Tuning a minibinder against a DUF6883 protein

The target is a DUF6883 domain-containing protein from Alphaproteobacteria, possibly one domain of a longer chain. Its binding site spans helices, strands and loops, mixing lysines and arginines with hydrophobic side chains.

Target sequence: MARLPHAERAILDLTKLEDYCLSSTHTRGRHKARVFGEALGIGANEAAWLRLALLAGVRTADAAEVGKDSFGTRWRADVAVARHDRRIVVRTLWILRTDEQAPRFVTCWVL

Starting 65-residue binder: NRLNALLDRMRAVGAYDFFKDEIENVMRLAAELAAGIGGEYAISEEEAYEELKQDFEDYLEEALR

Predicted structure:
């Protein structure tokens, strides 16, 4: 089983969650936000919580390299997330640039 | 159409396989909604396009930053 390289150093920009994935008013993010709301009862106000949950969970998540080029490697990691009595899996996409030791968050969605 | 153009842009930079599972998932959910089977996770074709476009733009930002 592969792990996300350098997962302990992963970078997750809060605005990708707060302003997109969890934003019910974002024209492109409404569907992701609706699903997160239904699955975990969270919205934009819980973006900081979700960020910490994903950064913590990605350290032990099953991950796979799903692409590679001269700029870096592309990774998928399926992160288990639990809140109150709900448990889901969030698929996360990351890129690890060739010259960096910290994977960068691209996007996520509920499985 | 604009979805095909987006997928072609992904292919041109070698990113299609990175998004393949998401593309298949949102297209399946959109087809289910169009057929009247849409559940709580339903997505319209417009929502699927916009979501894929945003995810691709976020990829480009992180790949090129």
């Amino acid at each position: 089983m592969a792990r996300l390289p350098h997962a302990e150093r992963a970078i997750l920009d809060l605005t990708k969650l707060e302003d997109y994935c969890l934003s019910s008013t974002h024209t492109r993010g409404r569907h992701k936000a609706r699903v997160f709301g239904e699955a975990l009862g969270i919205g934009a106000n819980e973006a900081a919580w979700l960020r910490l949950a994903l950064l913590a969970g990605v350290r032990t998540a099953d991950a796979a390299e799903v692409g590679k080029d001269s700029f870096g490697t592309r990774w998928r990691a399926d992160v288990a997330v639990a809140r109150h009595d709900r448990r889901i899996v969030v698929r996360t996409l990351w890129i690890l640039r060739t010259d960096e030791q910290a994977p960068r968050f691209v996007t996520c969605w509920v499985l | 159409n604009r979805l095909n153009a987006l997928l072609d842009r992904m292919r041109a930079v070698g990113a299609y396989d990175f998004f393949k599972d998401e593309i298949e998932n949102v297209m399946r959910l959109a087809a289910e909604l169009a057929a009247g089977i849409g559940g709580e996770y339903a997505i319209s074709e417009e929502e699927a396009y916009e979501e894929l476009k945003q995810d691709f733009e976020d990829y480009l930002e992180e790949a090129l930053r």

All structures and changes in binding here are computed predictions, and none has been checked by experiment. Each candidate mutates the parent sequence, the best binder so far.

Does the candidate with D to E at position 55 and E to W at position 62 outperform the parent sequence at binding?

Result: No, it is predicted to underperform badly. In the parent, D55 hydrogen-bonds to target Y20 and T107 and pairs with K32, while binder E62 forms salt bridges with target K16 and R104. The candidate cannot be placed reliably, so disruption of this polar network is only a plausible cause.

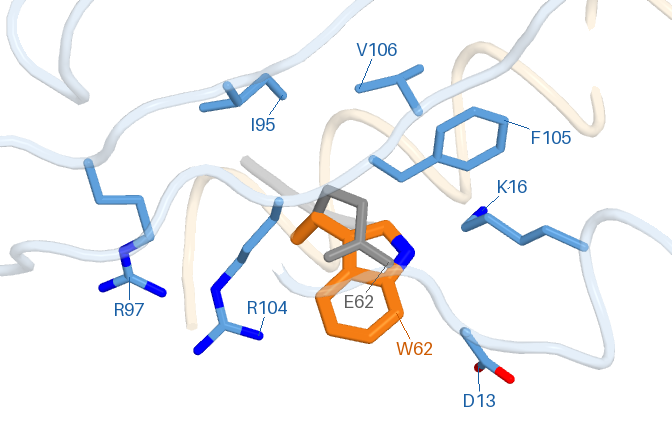
E to W at position 62, old side chain gray and new orange, with target residues including K16 and R104 in blue. These views use one predicted model apiece and draw its polar contacts as dashes; a bond that most other predictions lack is treated as absent in the text.

Is F to Q at position 18, with E to Y at position 51, expected to enhance or reduce affinity?

Result: It is expected to reduce it greatly. Binder F18 rests against target V66, R74, L93 and V106, and binder E51 hydrogen-bonds to target Y20 and H31. No dependable arrangement emerges for the candidate, and neither mutation can be blamed alone.

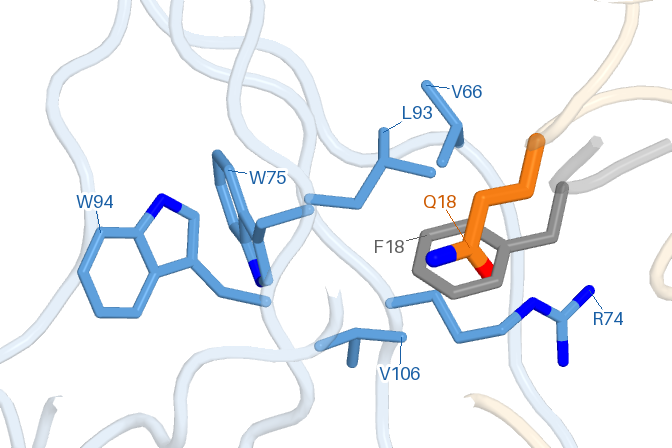
F to Q at position 18, near target V66, R74 and L93.

Could E to Q at position 22 and Q to V at position 54 weaken the interaction?

Result: Yes, the predicted weakening is large. Binder Q22 still touches target W109 but lacks glutamate's salt bridge to K32. Binder V54 keeps glutamine's packing against target Y20 and R28 but loses its hydrogen bond to R28. Either mutation could be responsible.

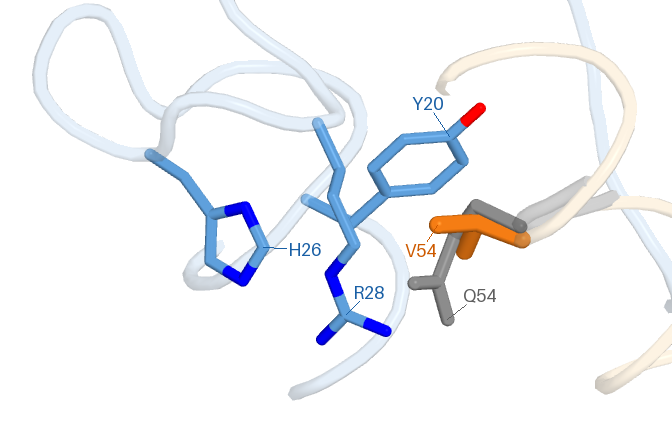
Q to V at position 54, near target Y20 and R28.

What is the predicted binding consequence of N to R at position 25 and E to K at position 40?

Result: Improvement. Binder R25 reaches target W109, where asparagine makes no lasting contact. In the binder's loop, K40 only grazes target E38, but it replaces a negative charge beside that acid, probably easing repulsion. Both mutations enter the parent sequence.

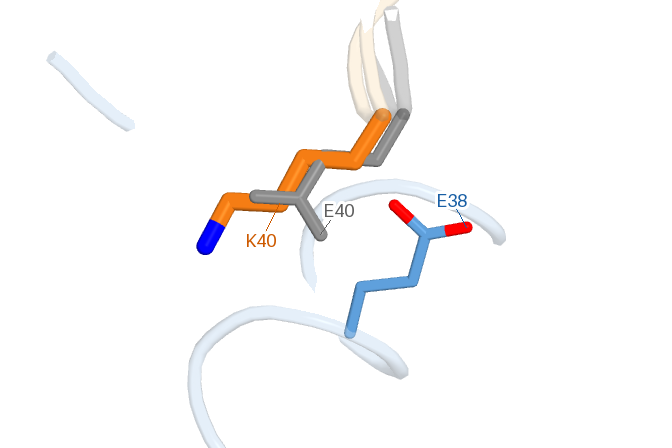
E to K at position 40, near target E38.

Is binding diminished by F to W at position 18 and Y to F at position 59?

Result: Yes, predicted binding is sharply diminished. Binder W18 keeps phenylalanine's contacts and adds target W94. Binder F59 still lies against target R74 but has no hydroxyl to hydrogen-bond with it. That missing bond or the bulkier ring at 18 may be the cost.

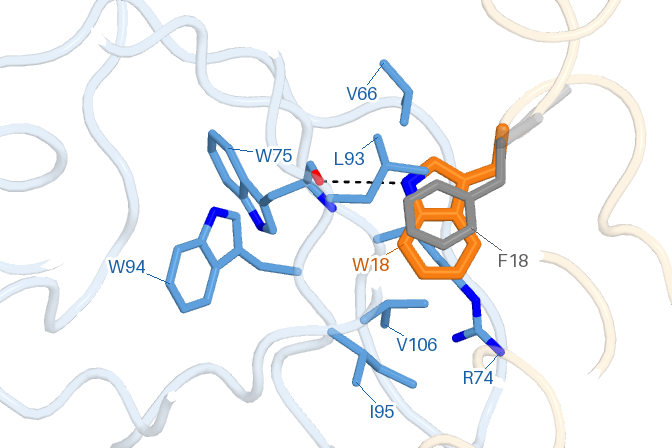
F to W at position 18, near target R74, L93 and W94.

What happens to binding with E to D at position 57?

Result: Predicted binding stays put. The shorter acid keeps the salt bridge to target R28, suggesting some freedom in reach here. The parent keeps E57.

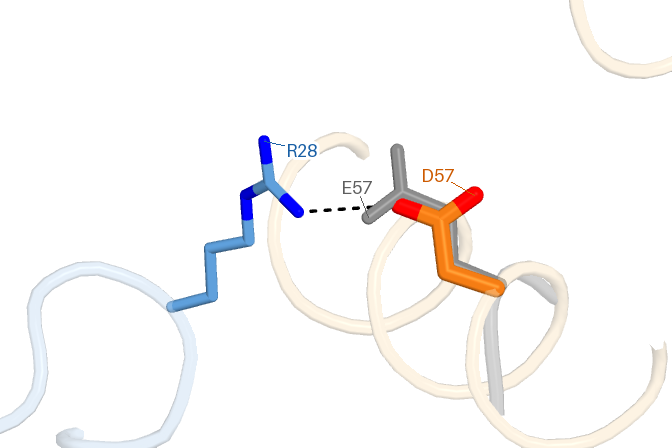
E to D at position 57, near target R28.

Does the candidate with D to L at position 17 and I to W at position 43 outperform the parent?

Result: No, it is predicted to underperform. Either residue at 17 merely brushes target V66. At 43, packing shifts from target H31 to V35, while binder Y41 loses its contacts with both. The large tryptophan may be displacing its loop neighbour.

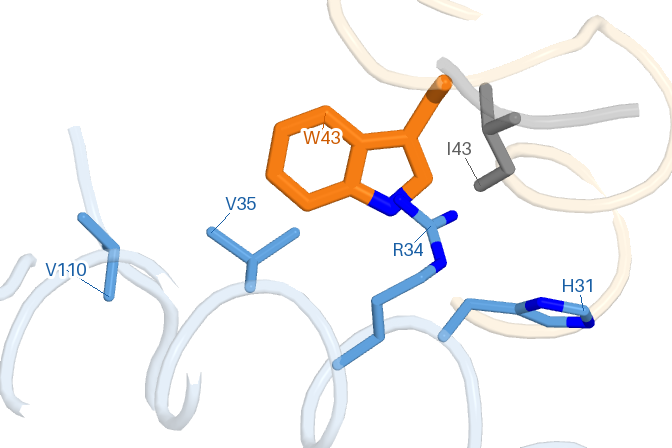
I to W at position 43, near target H31 and V35.

Is Q to L at position 54, with E to Q at position 61, expected to enhance or reduce affinity?

Result: It is expected to reduce it. Binder L54 preserves packing against target Y20, H26 and R28 but, like valine, loses the hydrogen bond to R28. At 61, a salt bridge to target K16 becomes a hydrogen bond. Both changes plausibly suit these basic partners less well.

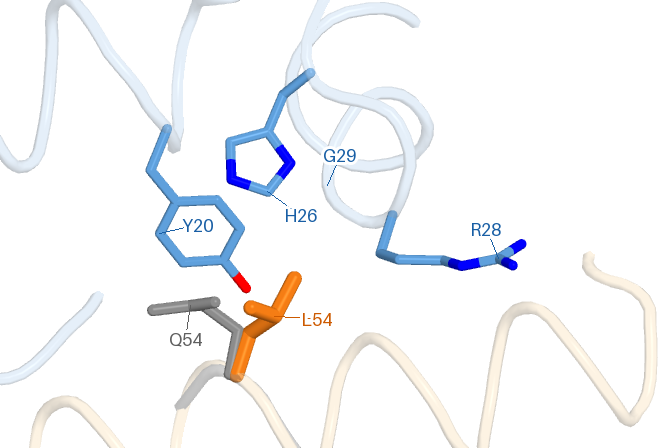
Q to L at position 54, near target Y20, H26 and R28.

Could Y to W at position 41 and D to N at position 58 weaken the interaction?

Result: Unlikely; they are predicted to strengthen it. Binder W41 retains tyrosine's contacts with target H31 and V35, spreads onto A39 and V110, and hydrogen-bonds to E38. Where aspartate hardly makes contact, binder N58 settles against target K16 and V106 and hydrogen-bonds to the V106 backbone. A broader ring and an amide that can donate a hydrogen bond may each help, and both are carried forward.

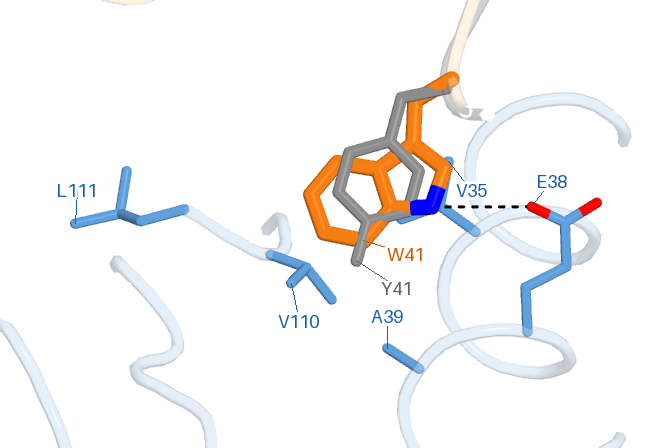
Y to W at position 41, near target V35, E38, A39 and V110.

Which word describes the predicted effect of F to M at position 19 and L to Y at position 64?

Result: Improvement. Binder M19 touches target L93 more lightly than phenylalanine does, and binder Y64 meets target F71 just as leucine does. Pairing two aromatic rings may help, as may a new contact between binder F18 and target I95, but the contacts give no clear explanation. The parent takes both mutations.

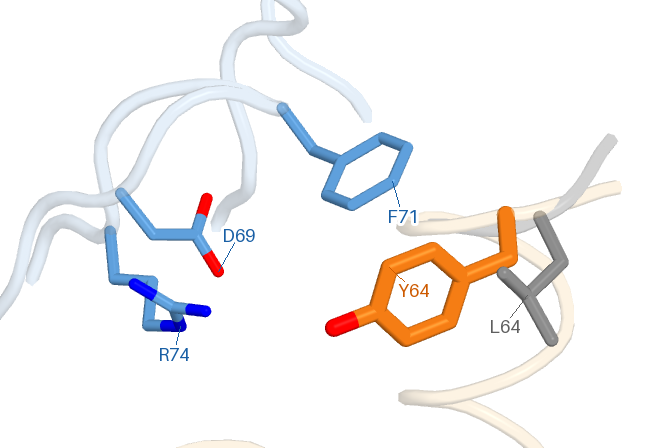
L to Y at position 64, near target F71.

Is binding diminished by E to D at position 22 and L to F at position 29?

Result: No, predicted binding is undiminished. Binder D22 stays against target W109 but loses the salt bridge to K32, and binder F29 takes over leucine's contact with target H31. Neither mutation is kept.

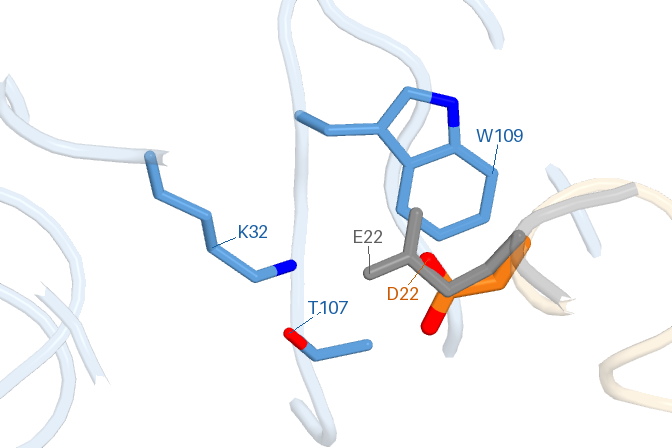
E to D at position 22, near target K32 and W109.

What happens to binding with F to A at position 18 and E to L at position 22?

Result: Predicted binding holds about steady. Of phenylalanine's broad footprint on the target's strands, alanine keeps only L93. Binder L22 touches target W109 without the bridge to K32. New contacts from binder M19 and D21 to target W109 may compensate, so the ring at 18 appears dispensable in this setting. The parent is unchanged.

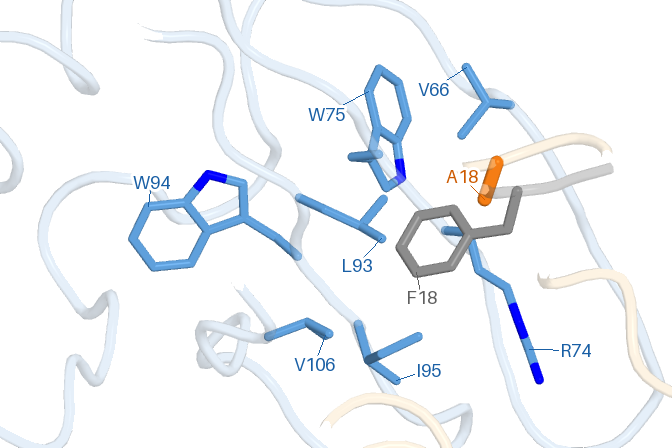
F to A at position 18, near target V66, L93 and I95.

Does the candidate with F to L at position 18 and Y to W at position 64 outperform the parent?

Result: No, it is predicted to fall far short. Binder L18 keeps target V66, R74 and L93 but loses W75, I95 and V106, and binder W64 slips almost clear of target F71. Since alanine is tolerated at 18 in the previous candidate, lost packing there is an incomplete explanation, and W64 may contribute.

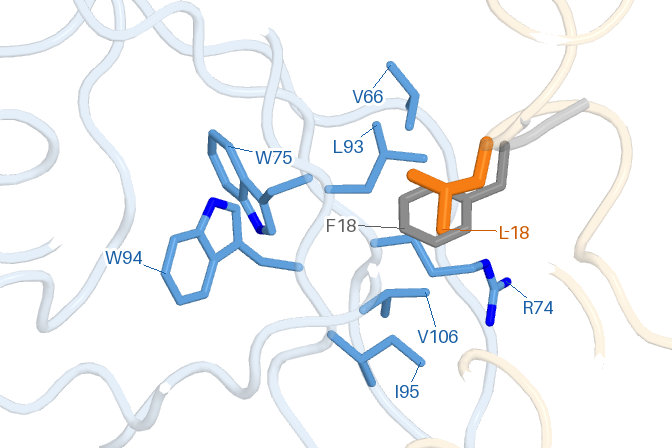
F to L at position 18, near target W75, I95 and V106.

Is E to D at position 22 alone expected to enhance or reduce affinity?

Result: It is expected to do neither. Contact with target W109 again survives while the salt bridge to K32 disappears, suggesting that this bridge adds little. The parent keeps E22.

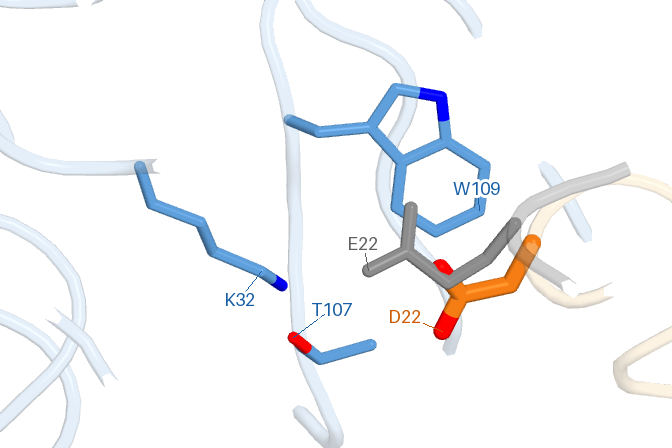
E to D at position 22, near target K32, T107 and W109.

Could R to I at position 25 weaken the interaction?

Result: Unlikely; it is predicted to strengthen it. Isoleucine gives up arginine's hydrogen bond to target H31 and most of its contact with W109, so local contacts do not explain the gain. Binder E46, E47 and E50 now lean on target T27, and removing a positive charge near a basic surface may also help. I25 joins the parent sequence.

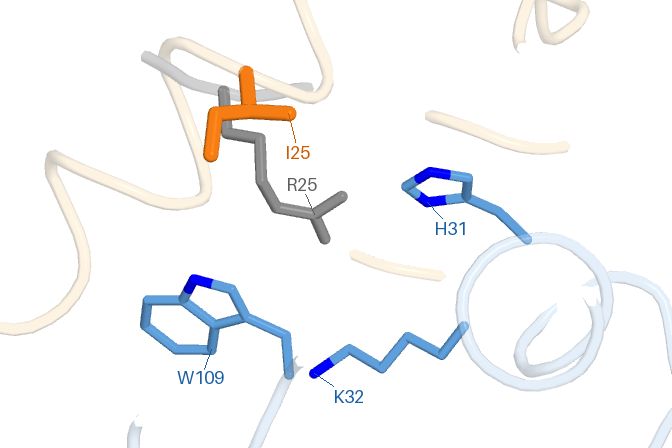
R to I at position 25, near target H31, K32 and W109.

What is predicted for binding with E to Q at position 22 and Y to M at position 64?

Result: Decline. Binder Q22 keeps target W109 and loses K32, while binder M64 lets go of target F71. Losing the K32 bridge is tolerated elsewhere, which points toward position 64, although both candidates carrying Q22 fare poorly. Neither mutation is kept.

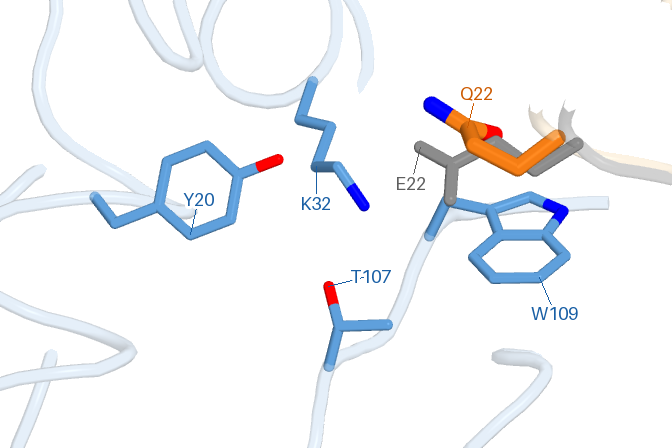
E to Q at position 22, near target K32 and W109.

The best design overall carries M19, I25, K40, W41, N58 and Y64. It is predicted to bind far better than the start, with a confidently modelled interface.

Final sequence: NRLNALLDRMRAVGAYDFMKDEIEIVMRLAAELAAGIGGKWAISEEEAYEELKQDFENYLEEAYR

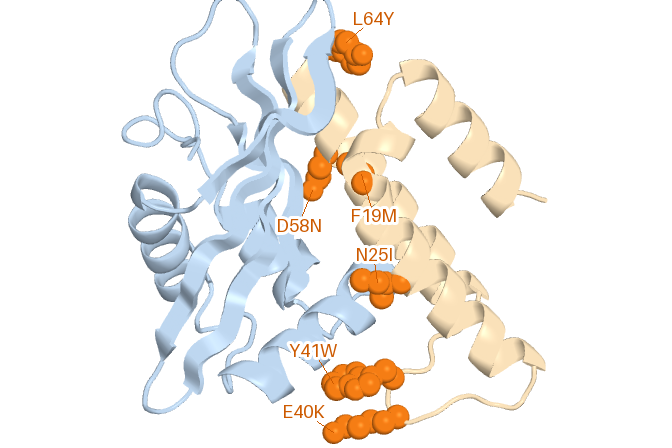
The final complex, target pale blue and binder pale orange, with side chains that differ from the start as orange spheres.

The predictions favor acidic and polar side chains along the binder's third helix: E51, Q54 and D55 facing target Y20, R28, H31 and K32, and E61 and E62 facing target K16 and R104. On that helix they also favor an amide at 58 for the target's V106 backbone, and tyrosines at 59 and 64 for target R74 and F71. In the binder's loop, they favor lysine at 40 opposite target E38, tryptophan at 41 over target V35, and a compact isoleucine at 43. On its second helix, they favor isoleucine over arginine at 25, alongside M19 and F18, though alanine at 18 is tolerated together with L22.

The predictions discourage aliphatic replacements at 54, extra bulk at 43, glutamine at 22, and tryptophan or methionine at 64. Most of these preferences come from paired mutations, so they apply more firmly to the combinations than to any single residue.